Substitutions in a nanobody against a Mos1 transposase HTH domain-containing protein

Target, a Mos1 transposase HTH domain-containing protein from Bacteroidota: MNSKLRSSGLGNECPPDEDFVRVYFLQQGSTIMEAVKFFDHYEAKRWSNSDDHVLKNWKRLAWTWIFY

Starting nanobody (VHH): QVQLVESGGGLVQAGGSLRLACIASGRPVSDFTMAWFRQAPGKEREFVAAIKWNSGSTYYGESVKGRFTISRDNAKNTVYLQMNRLKPEDTAVYFCAAIEPRERYNSPSAGNVFWGQGTQVTVSS

The predicted pose of the binder on its target:
Amino acid sequence: MNSKLRSSGLGNECPPDEDFVRVYFLQQGSTIMEAVKFFDHYEAKRWSNSDDHVLKNWKRLAWTWIFY
Amino acid sequence: QVQLVESGGGLVQAGGSLRLACIASGRPVSDFTMAWFRQAPGKEREFVAAIKWNSGSTYYGESVKGRFTISRDNAKNTVYLQMNRLKPEDTAVYFCAAIEPRERYNSPSAGNVFWGQGTQVTVSS
Repeated sequence: MNSKLRSSGLGNECPPDEDFVRVYFLQQGSTIMEAVKFFDHYEAKRWSNSDDHVLKNWKRLAWTWIFY
Repeated sequence: QVQLVESGGGLVQAGGSLRLACIASGRPVSDFTMAWFRQAPGKEREFVAAIKWNSGSTYYGESVKGRFTISRDNAKNTVYLQMNRLKPEDTAVYFCAAIEPRERYNSPSAGNVFWGQGTQVTVSS
């Protein structure tokens, strides 16, 4: 289950809520388009590394996407 | 396509409360994930709170969780931010944002963000 429709302060867990990804990208000065590309990229990988372990911090991934 | 006007900002003593309002025109607030952001001088813009367009689920930044409450009144086409136990570090310009959800458009790149002009909140120590 990867729904984040409830009220929460959940920050970093993968998979993130897509709307919250878009909020984060806007907070960092990026765009909705970049947020969508980022989200779709990691959805395709099921938010996992090459060893099939779920990644732990989507905001770190997003920060790297935006800035590096 | 949607215009947002914030109100309710002002000067308040630490420990006090304020309620911000974001009044929308042109389209209903229920079309958007509505959010509040803030920006203090010399700092980057910070996420404060959001309410999802479809479920009404709410999200909060860690620095405000438990003190601030976002709510939506569809009949008045208005989103509120109730700010309790205010601290000097809450001093900022607060912006309302309407974030168009991807699900309402059939394109991954569709949707925009519409911003208000902001309202100043100053919390004195």

The site spans the target's helical residues E18 to Q27 and I32 to A44, plus loop residues including L5, L10, D17 and T31, and mixes charged with hydrophobic side chains. Every structure and outcome here is computed, not measured. Numbering is sequential along each chain, not by an antibody scheme, and residues are the nanobody's unless marked as the target's. The starting design, which has no reliable pose, serves as the current lead.

The first mutant is I99→T/V113→D, at two CDR3 positions with no assignable contacts. It is inferior by the score and is dropped. It has no reliable pose either, so contacts cannot explain the result.

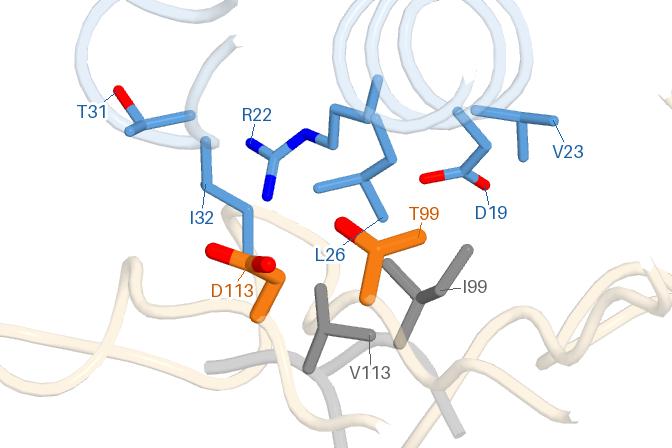
I99→T/V113→D with target D19, R22, V23, L26, T31 and I32; old side chains are gray, new ones orange and target residues blue. These views use one predicted model apiece and draw its polar contacts as dashes; some don't hold up in repeat predictions, and the text doesn't count them.

S55→Y/T58→S/V113→T changes two CDR2 residues and one in CDR3, none with known partners. The combination is expected to hurt, and its placement remains too uncertain to say why.

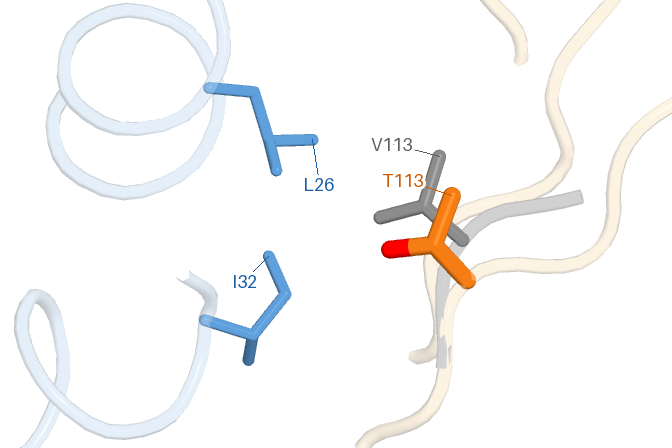
V113→T with target L26 and I32.

K52→D/Y59→D/E100→D puts aspartate at two CDR2 positions and one in CDR3, again without known contacts. Binding is predicted to weaken. No dependable pose emerges, although added negative charge may suit this rather acidic site poorly.

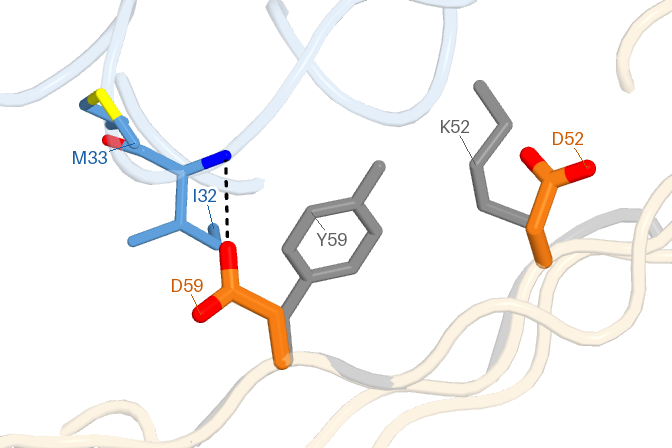
Y59→D and K52→D with target I32 and M33, the old binder laid onto the new pose.

Y59→R/S109→T alters one residue each in CDR2 and CDR3, neither yet placed against the target. This mutant is superior by the score and becomes the current lead. A pose now appears, with R59 lying against target G9, L10 and F20. T109 has no consistent partner, so arginine's long side chain is the likelier contributor, though the two are not tested apart.

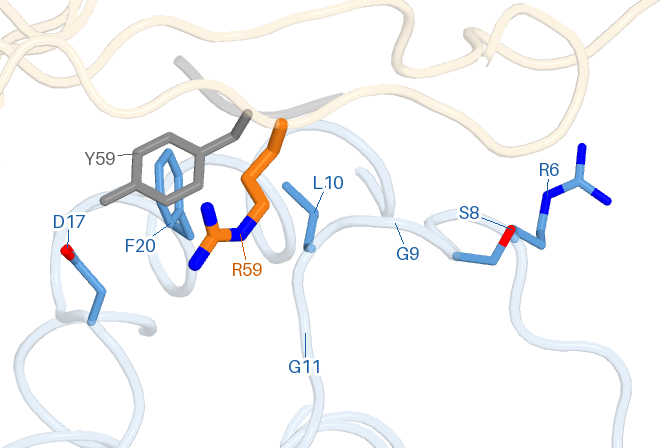
Y59→R with target R6, S8, G9, L10, G11, D17 and F20.

G111→I/N112→L replaces two CDR3 residues that graze target I32. The mutant is predicted to bind far more weakly and is discarded. The pose dissolves, perhaps because the loop needs glycine's flexibility or cannot fit two bulky groups here.

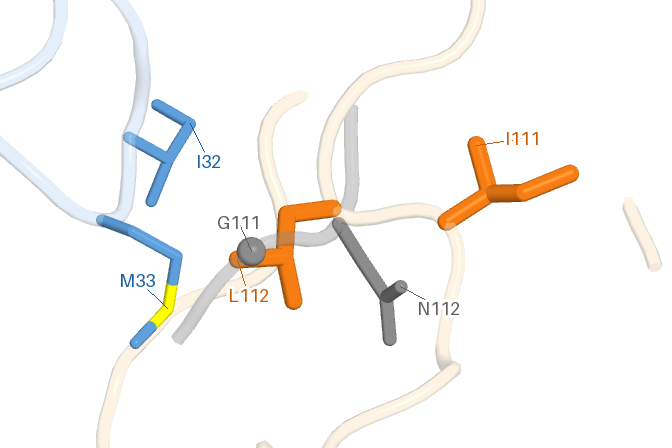
N112→L and G111→I with target I32 and M33.

In R59→W/P101→K, the outgoing arginine rests on target G9, L10 and F20, and the CDR3 proline brushes target D19 and R22. The pair is expected to help and is carried forward. W59 covers target G9 and F20, while K101 only skims target R22. T33 gains a hydrogen bond to target D19, A110 meets target M33, and R102 moves away from the like-charged target R22, though contacts with target L10 and V23 are lost elsewhere. An indole plausibly suits the nonpolar patch, but removing proline may also matter.

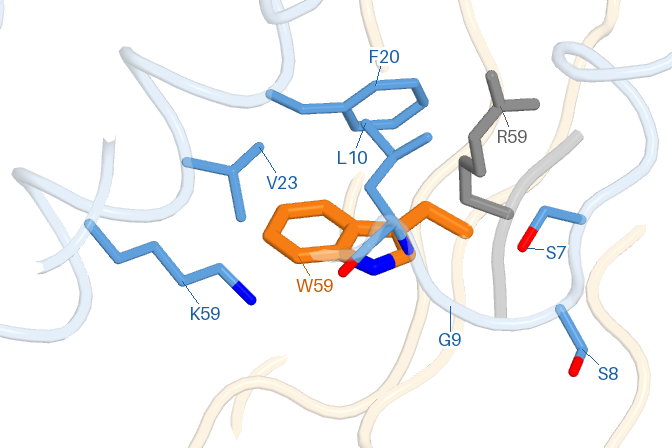
R59→W with target S7, S8, G9, L10, F20, V23 and K59.

Next is S57→K/R102→K/G111→T. S57 in CDR2 and G111 lightly touch target L5 and I32, respectively, while R102 in CDR3 forms salt bridges with target E18 and D40 and packs against target E18 and V36. The mutant is inferior to the current lead by the score. K102 keeps both bridges but not the packing, K57 just reaches target D17, and T111 has no steady partner. The T33 hydrogen bond also goes. Charge alone may not replace arginine's broad guanidinium group.

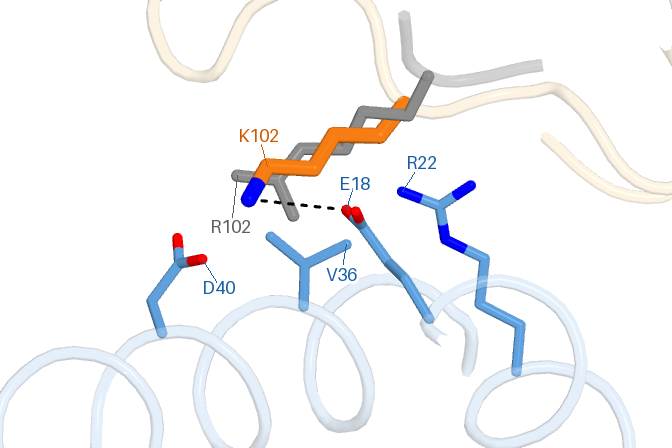
R102→K with target E18, R22, V36 and D40.

S57→F/I99→T/V113→D starts from S57 grazing target L5, I99 against target R22 and L26, and V113 against target L26 and I32. It is predicted to bind more tightly, and all three substitutions enter the current lead. In a shifted pose, F57 sits among target L5, L10 and F20, T99 hydrogen-bonds to target R22 and touches target I32, and D113 keeps valine's partners. Framework W115 also reaches target L26. The two CDR3 substitutions scored worse in the starting design, so their value may depend on context, or the phenyl ring may supply the gain.

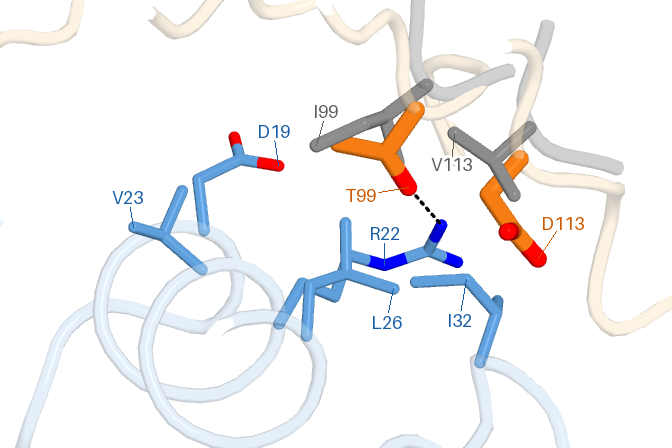
I99→T/V113→D with target D19, R22, V23, L26 and I32.

W53→A/F57→S/T109→S removes a CDR2 hydrogen bond to target D19, the ring on target L5, L10 and F20, and a threonine without steady contacts. This is expected to hurt and is not kept. A53 scarcely reaches target D19, neither serine finds a partner, and W59 loses target D19 and V23. Stripping two aromatics probably leaves CDR2 too little contact surface.

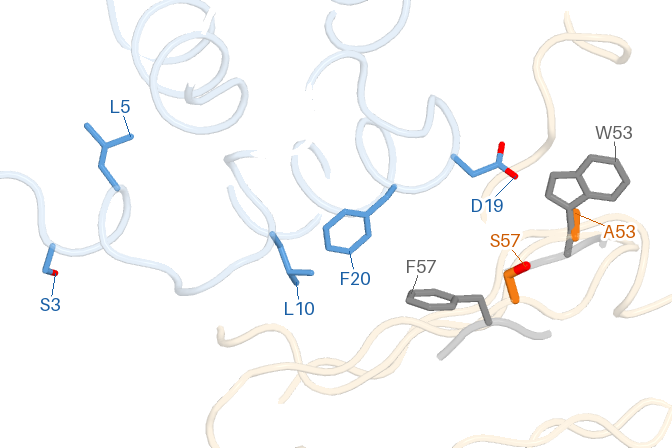
F57→S and W53→A with target S3, L5, L10, D19 and F20.

K101→P/A110→V changes a lysine with no lasting contact and a CDR3 alanine whose backbone hydrogen-bonds to target R22. Predicted binding is weaker. V110 packs against target M33 instead and P101 brushes target D19, but the pose moves, costing the T33 hydrogen bond and F57's contacts with target L10 and F20. Those losses seem to outweigh the new packing.

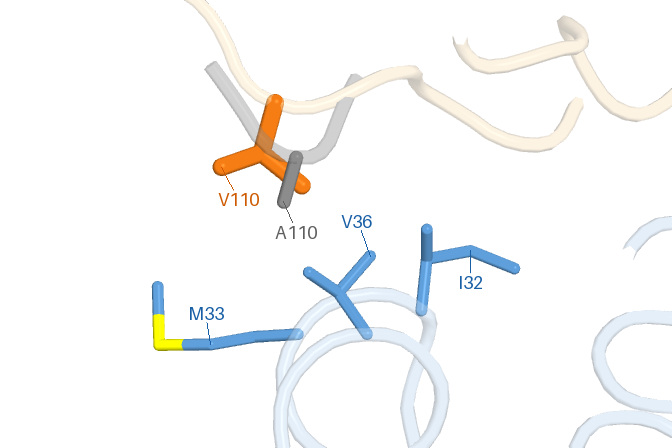
A110→V with target I32, M33 and V36.

In W53→Q/T99→D/R104→K, the old residues hydrogen-bond to target D19, hydrogen-bond to target R22 while touching target I32, and skim target N2 and S3 from CDR3, respectively. The mutant is far inferior by the score. D99 forms a salt bridge with target R22 but loses the packing, Q53 and K104 lack steady partners, and the pose shifts, separating T33 from target D19. One new ion pair apparently cannot offset these losses.

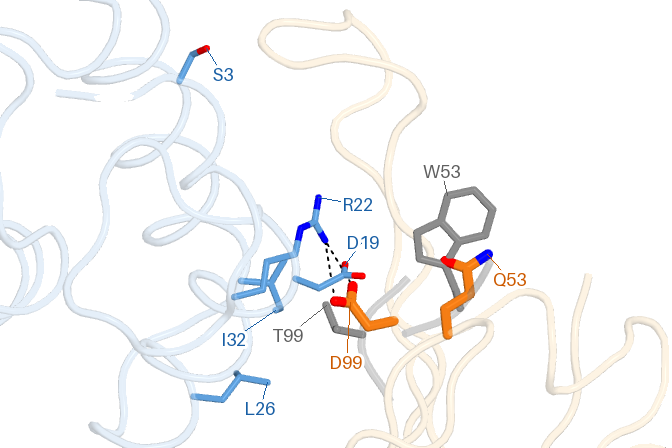
T99→D and W53→Q with target S3, D19, R22, L26 and I32.

F57→S/K101→P restores two starting residues, replacing the ring on target L5, L10 and F20 and the unpartnered lysine. Binding is predicted to be much weaker, and no reliable pose survives. Each reversion has already appeared in an inferior mutant, which suggests that ring packing and a proline-free position 101 both support this pose.

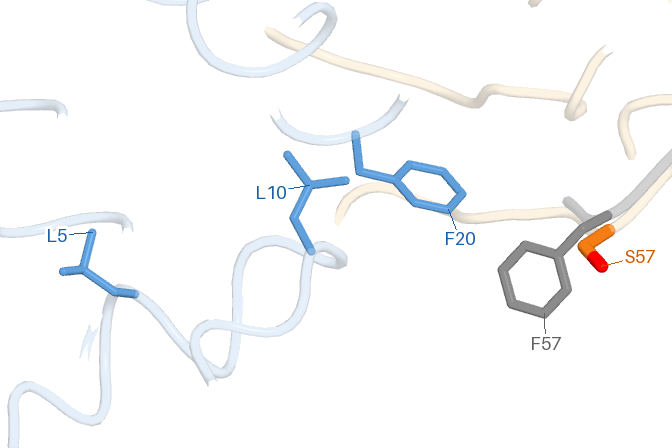
F57→S with target L5, L10 and F20.

D113→E lengthens by one methylene a side chain lying against target L26 and I32. It is superior by the score and becomes the current lead. E113 keeps both contacts, adds target T31 and hydrogen-bonds to the backbone of target I32. Y105 in CDR3 gains target D40, while A110's bond to target R22 and some K52 packing disappear. With the charge unchanged, extra reach is the likely benefit of this lone substitution.

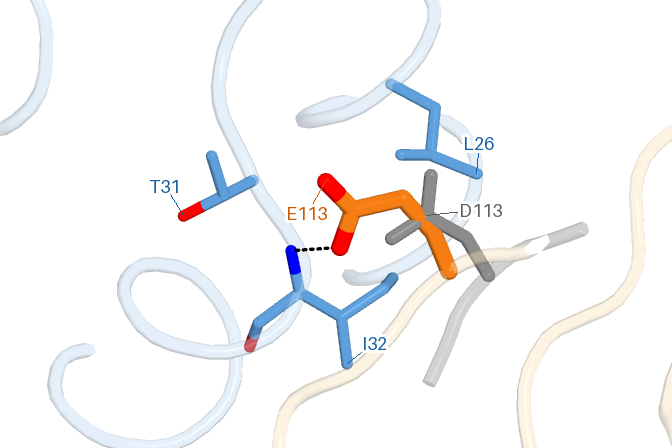
D113→E with target L26, T31 and I32.

F57→W/T99→V enlarges the ring on target L5, L10 and F20 and removes the hydroxyl from the residue bonded to target R22. It is expected to hurt greatly. W57 leaves the patch and only grazes target K4, V99 touches target R22 without a hydrogen bond, and W59 loses target L10 and D19. The indole may be too large here, though the missing bond could share the blame.

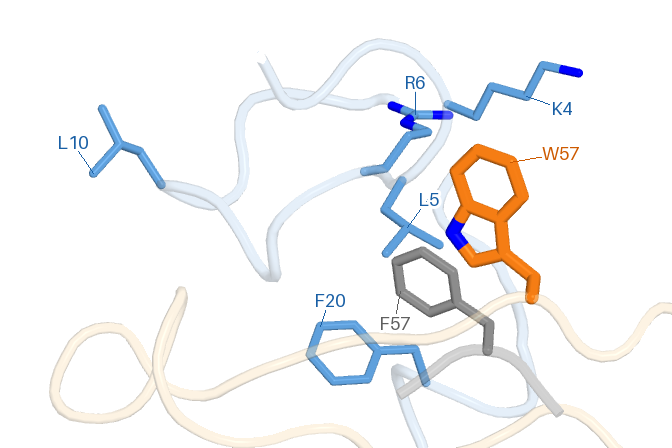
F57→W with target K4, L5, R6, L10 and F20.

K52→Q/W53→Y/N54→T rewrites a CDR2 stretch in which K52 forms salt bridges with target D17 and D19, W53 brushes target D19, and N54 has no steady partner. The mutant is predicted to bind far more weakly. Q52 hydrogen-bonds to both aspartates, Y53 packs against target D19, and T54 stays unengaged. Neutral hydrogen bonds are probably a poor replacement for a positive charge between two carboxylates.

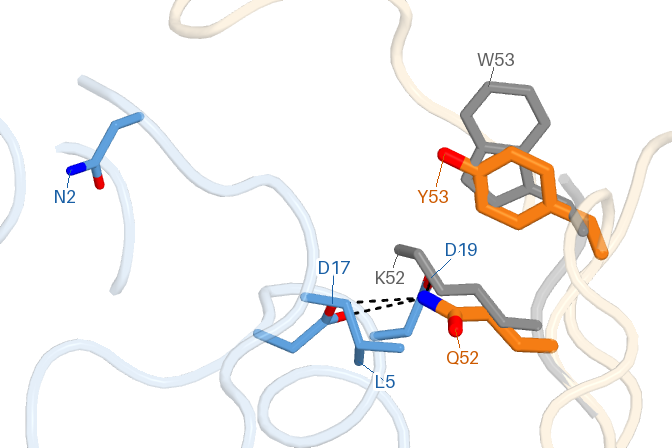
K52→Q and W53→Y with target N2, L5, D17 and D19.

T99→A/Y105→H/G111→A alters the threonine on target R22 and I32, a tyrosine against target F39, D40 and E43, and a glycine bonded backbone to backbone with target M33. The score is about level, so the current lead stands. A99 bonds to target R22 through its backbone, A111 packs against target I32 and M33, and H105 loses tyrosine's contacts. Gains and losses may cancel, and the hydroxyl at 99 appears dispensable in this combination.

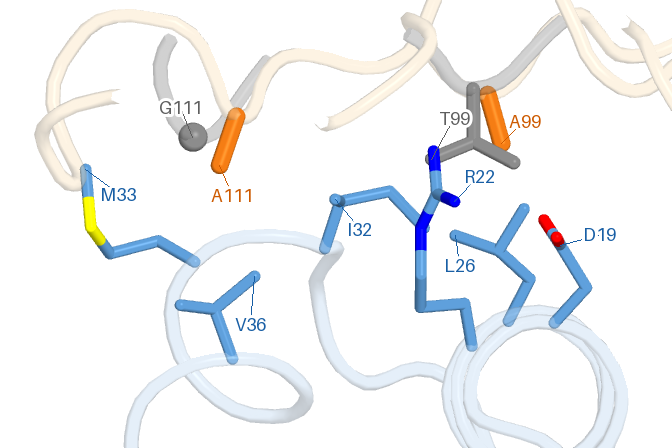
T99→A and G111→A with target D19, R22, L26, I32, M33 and V36.

The best design overall carries S57→F/Y59→W/I99→T/P101→K/S109→T/V113→E. It is far superior to the start by the score, with a moderately confident predicted interface.

Final nanobody: QVQLVESGGGLVQAGGSLRLACIASGRPVSDFTMAWFRQAPGKEREFVAAIKWNSGFTWYGESVKGRFTISRDNAKNTVYLQMNRLKPEDTAVYFCAATEKRERYNSPTAGNEFWGQGTQVTVSS

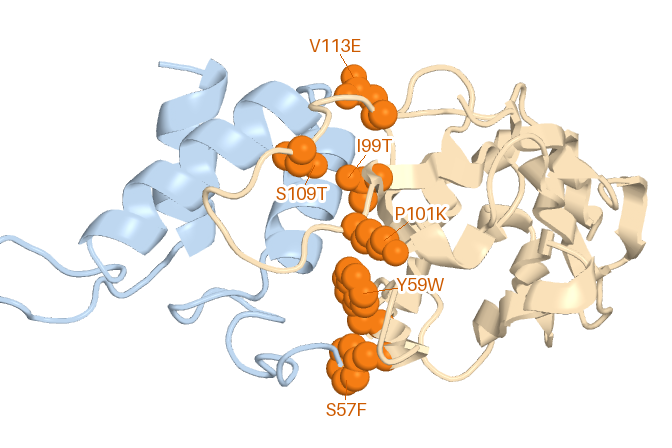
The whole final complex, with the target pale blue, the nanobody pale orange and side chains that differ from the start as orange spheres.

For this target, the predictions favor aromatics in CDR2: phenylalanine at 57 on target L5, L10 and F20, and tryptophan at 59 on target L10, F20 and V23. They favor positive charge opposite the acidic residues, with K52 at target D17 and D19 and R102 at target E18 and D40. Glutamate at 113 reaches the backbone of target I32, and is the only substitution tested alone. Position 99 suits a small residue that can hydrogen-bond to target R22, and 111 suits glycine or perhaps alanine. T33 bonds to target D19, while framework F37, R45, F47 and W115 together cover target V23, L26 and Q27. On the evidence of combined substitutions, the predictions argue against serine or tryptophan at 57, a neutral 52, aspartate at 99, proline at 101 and added bulk at 110 to 112.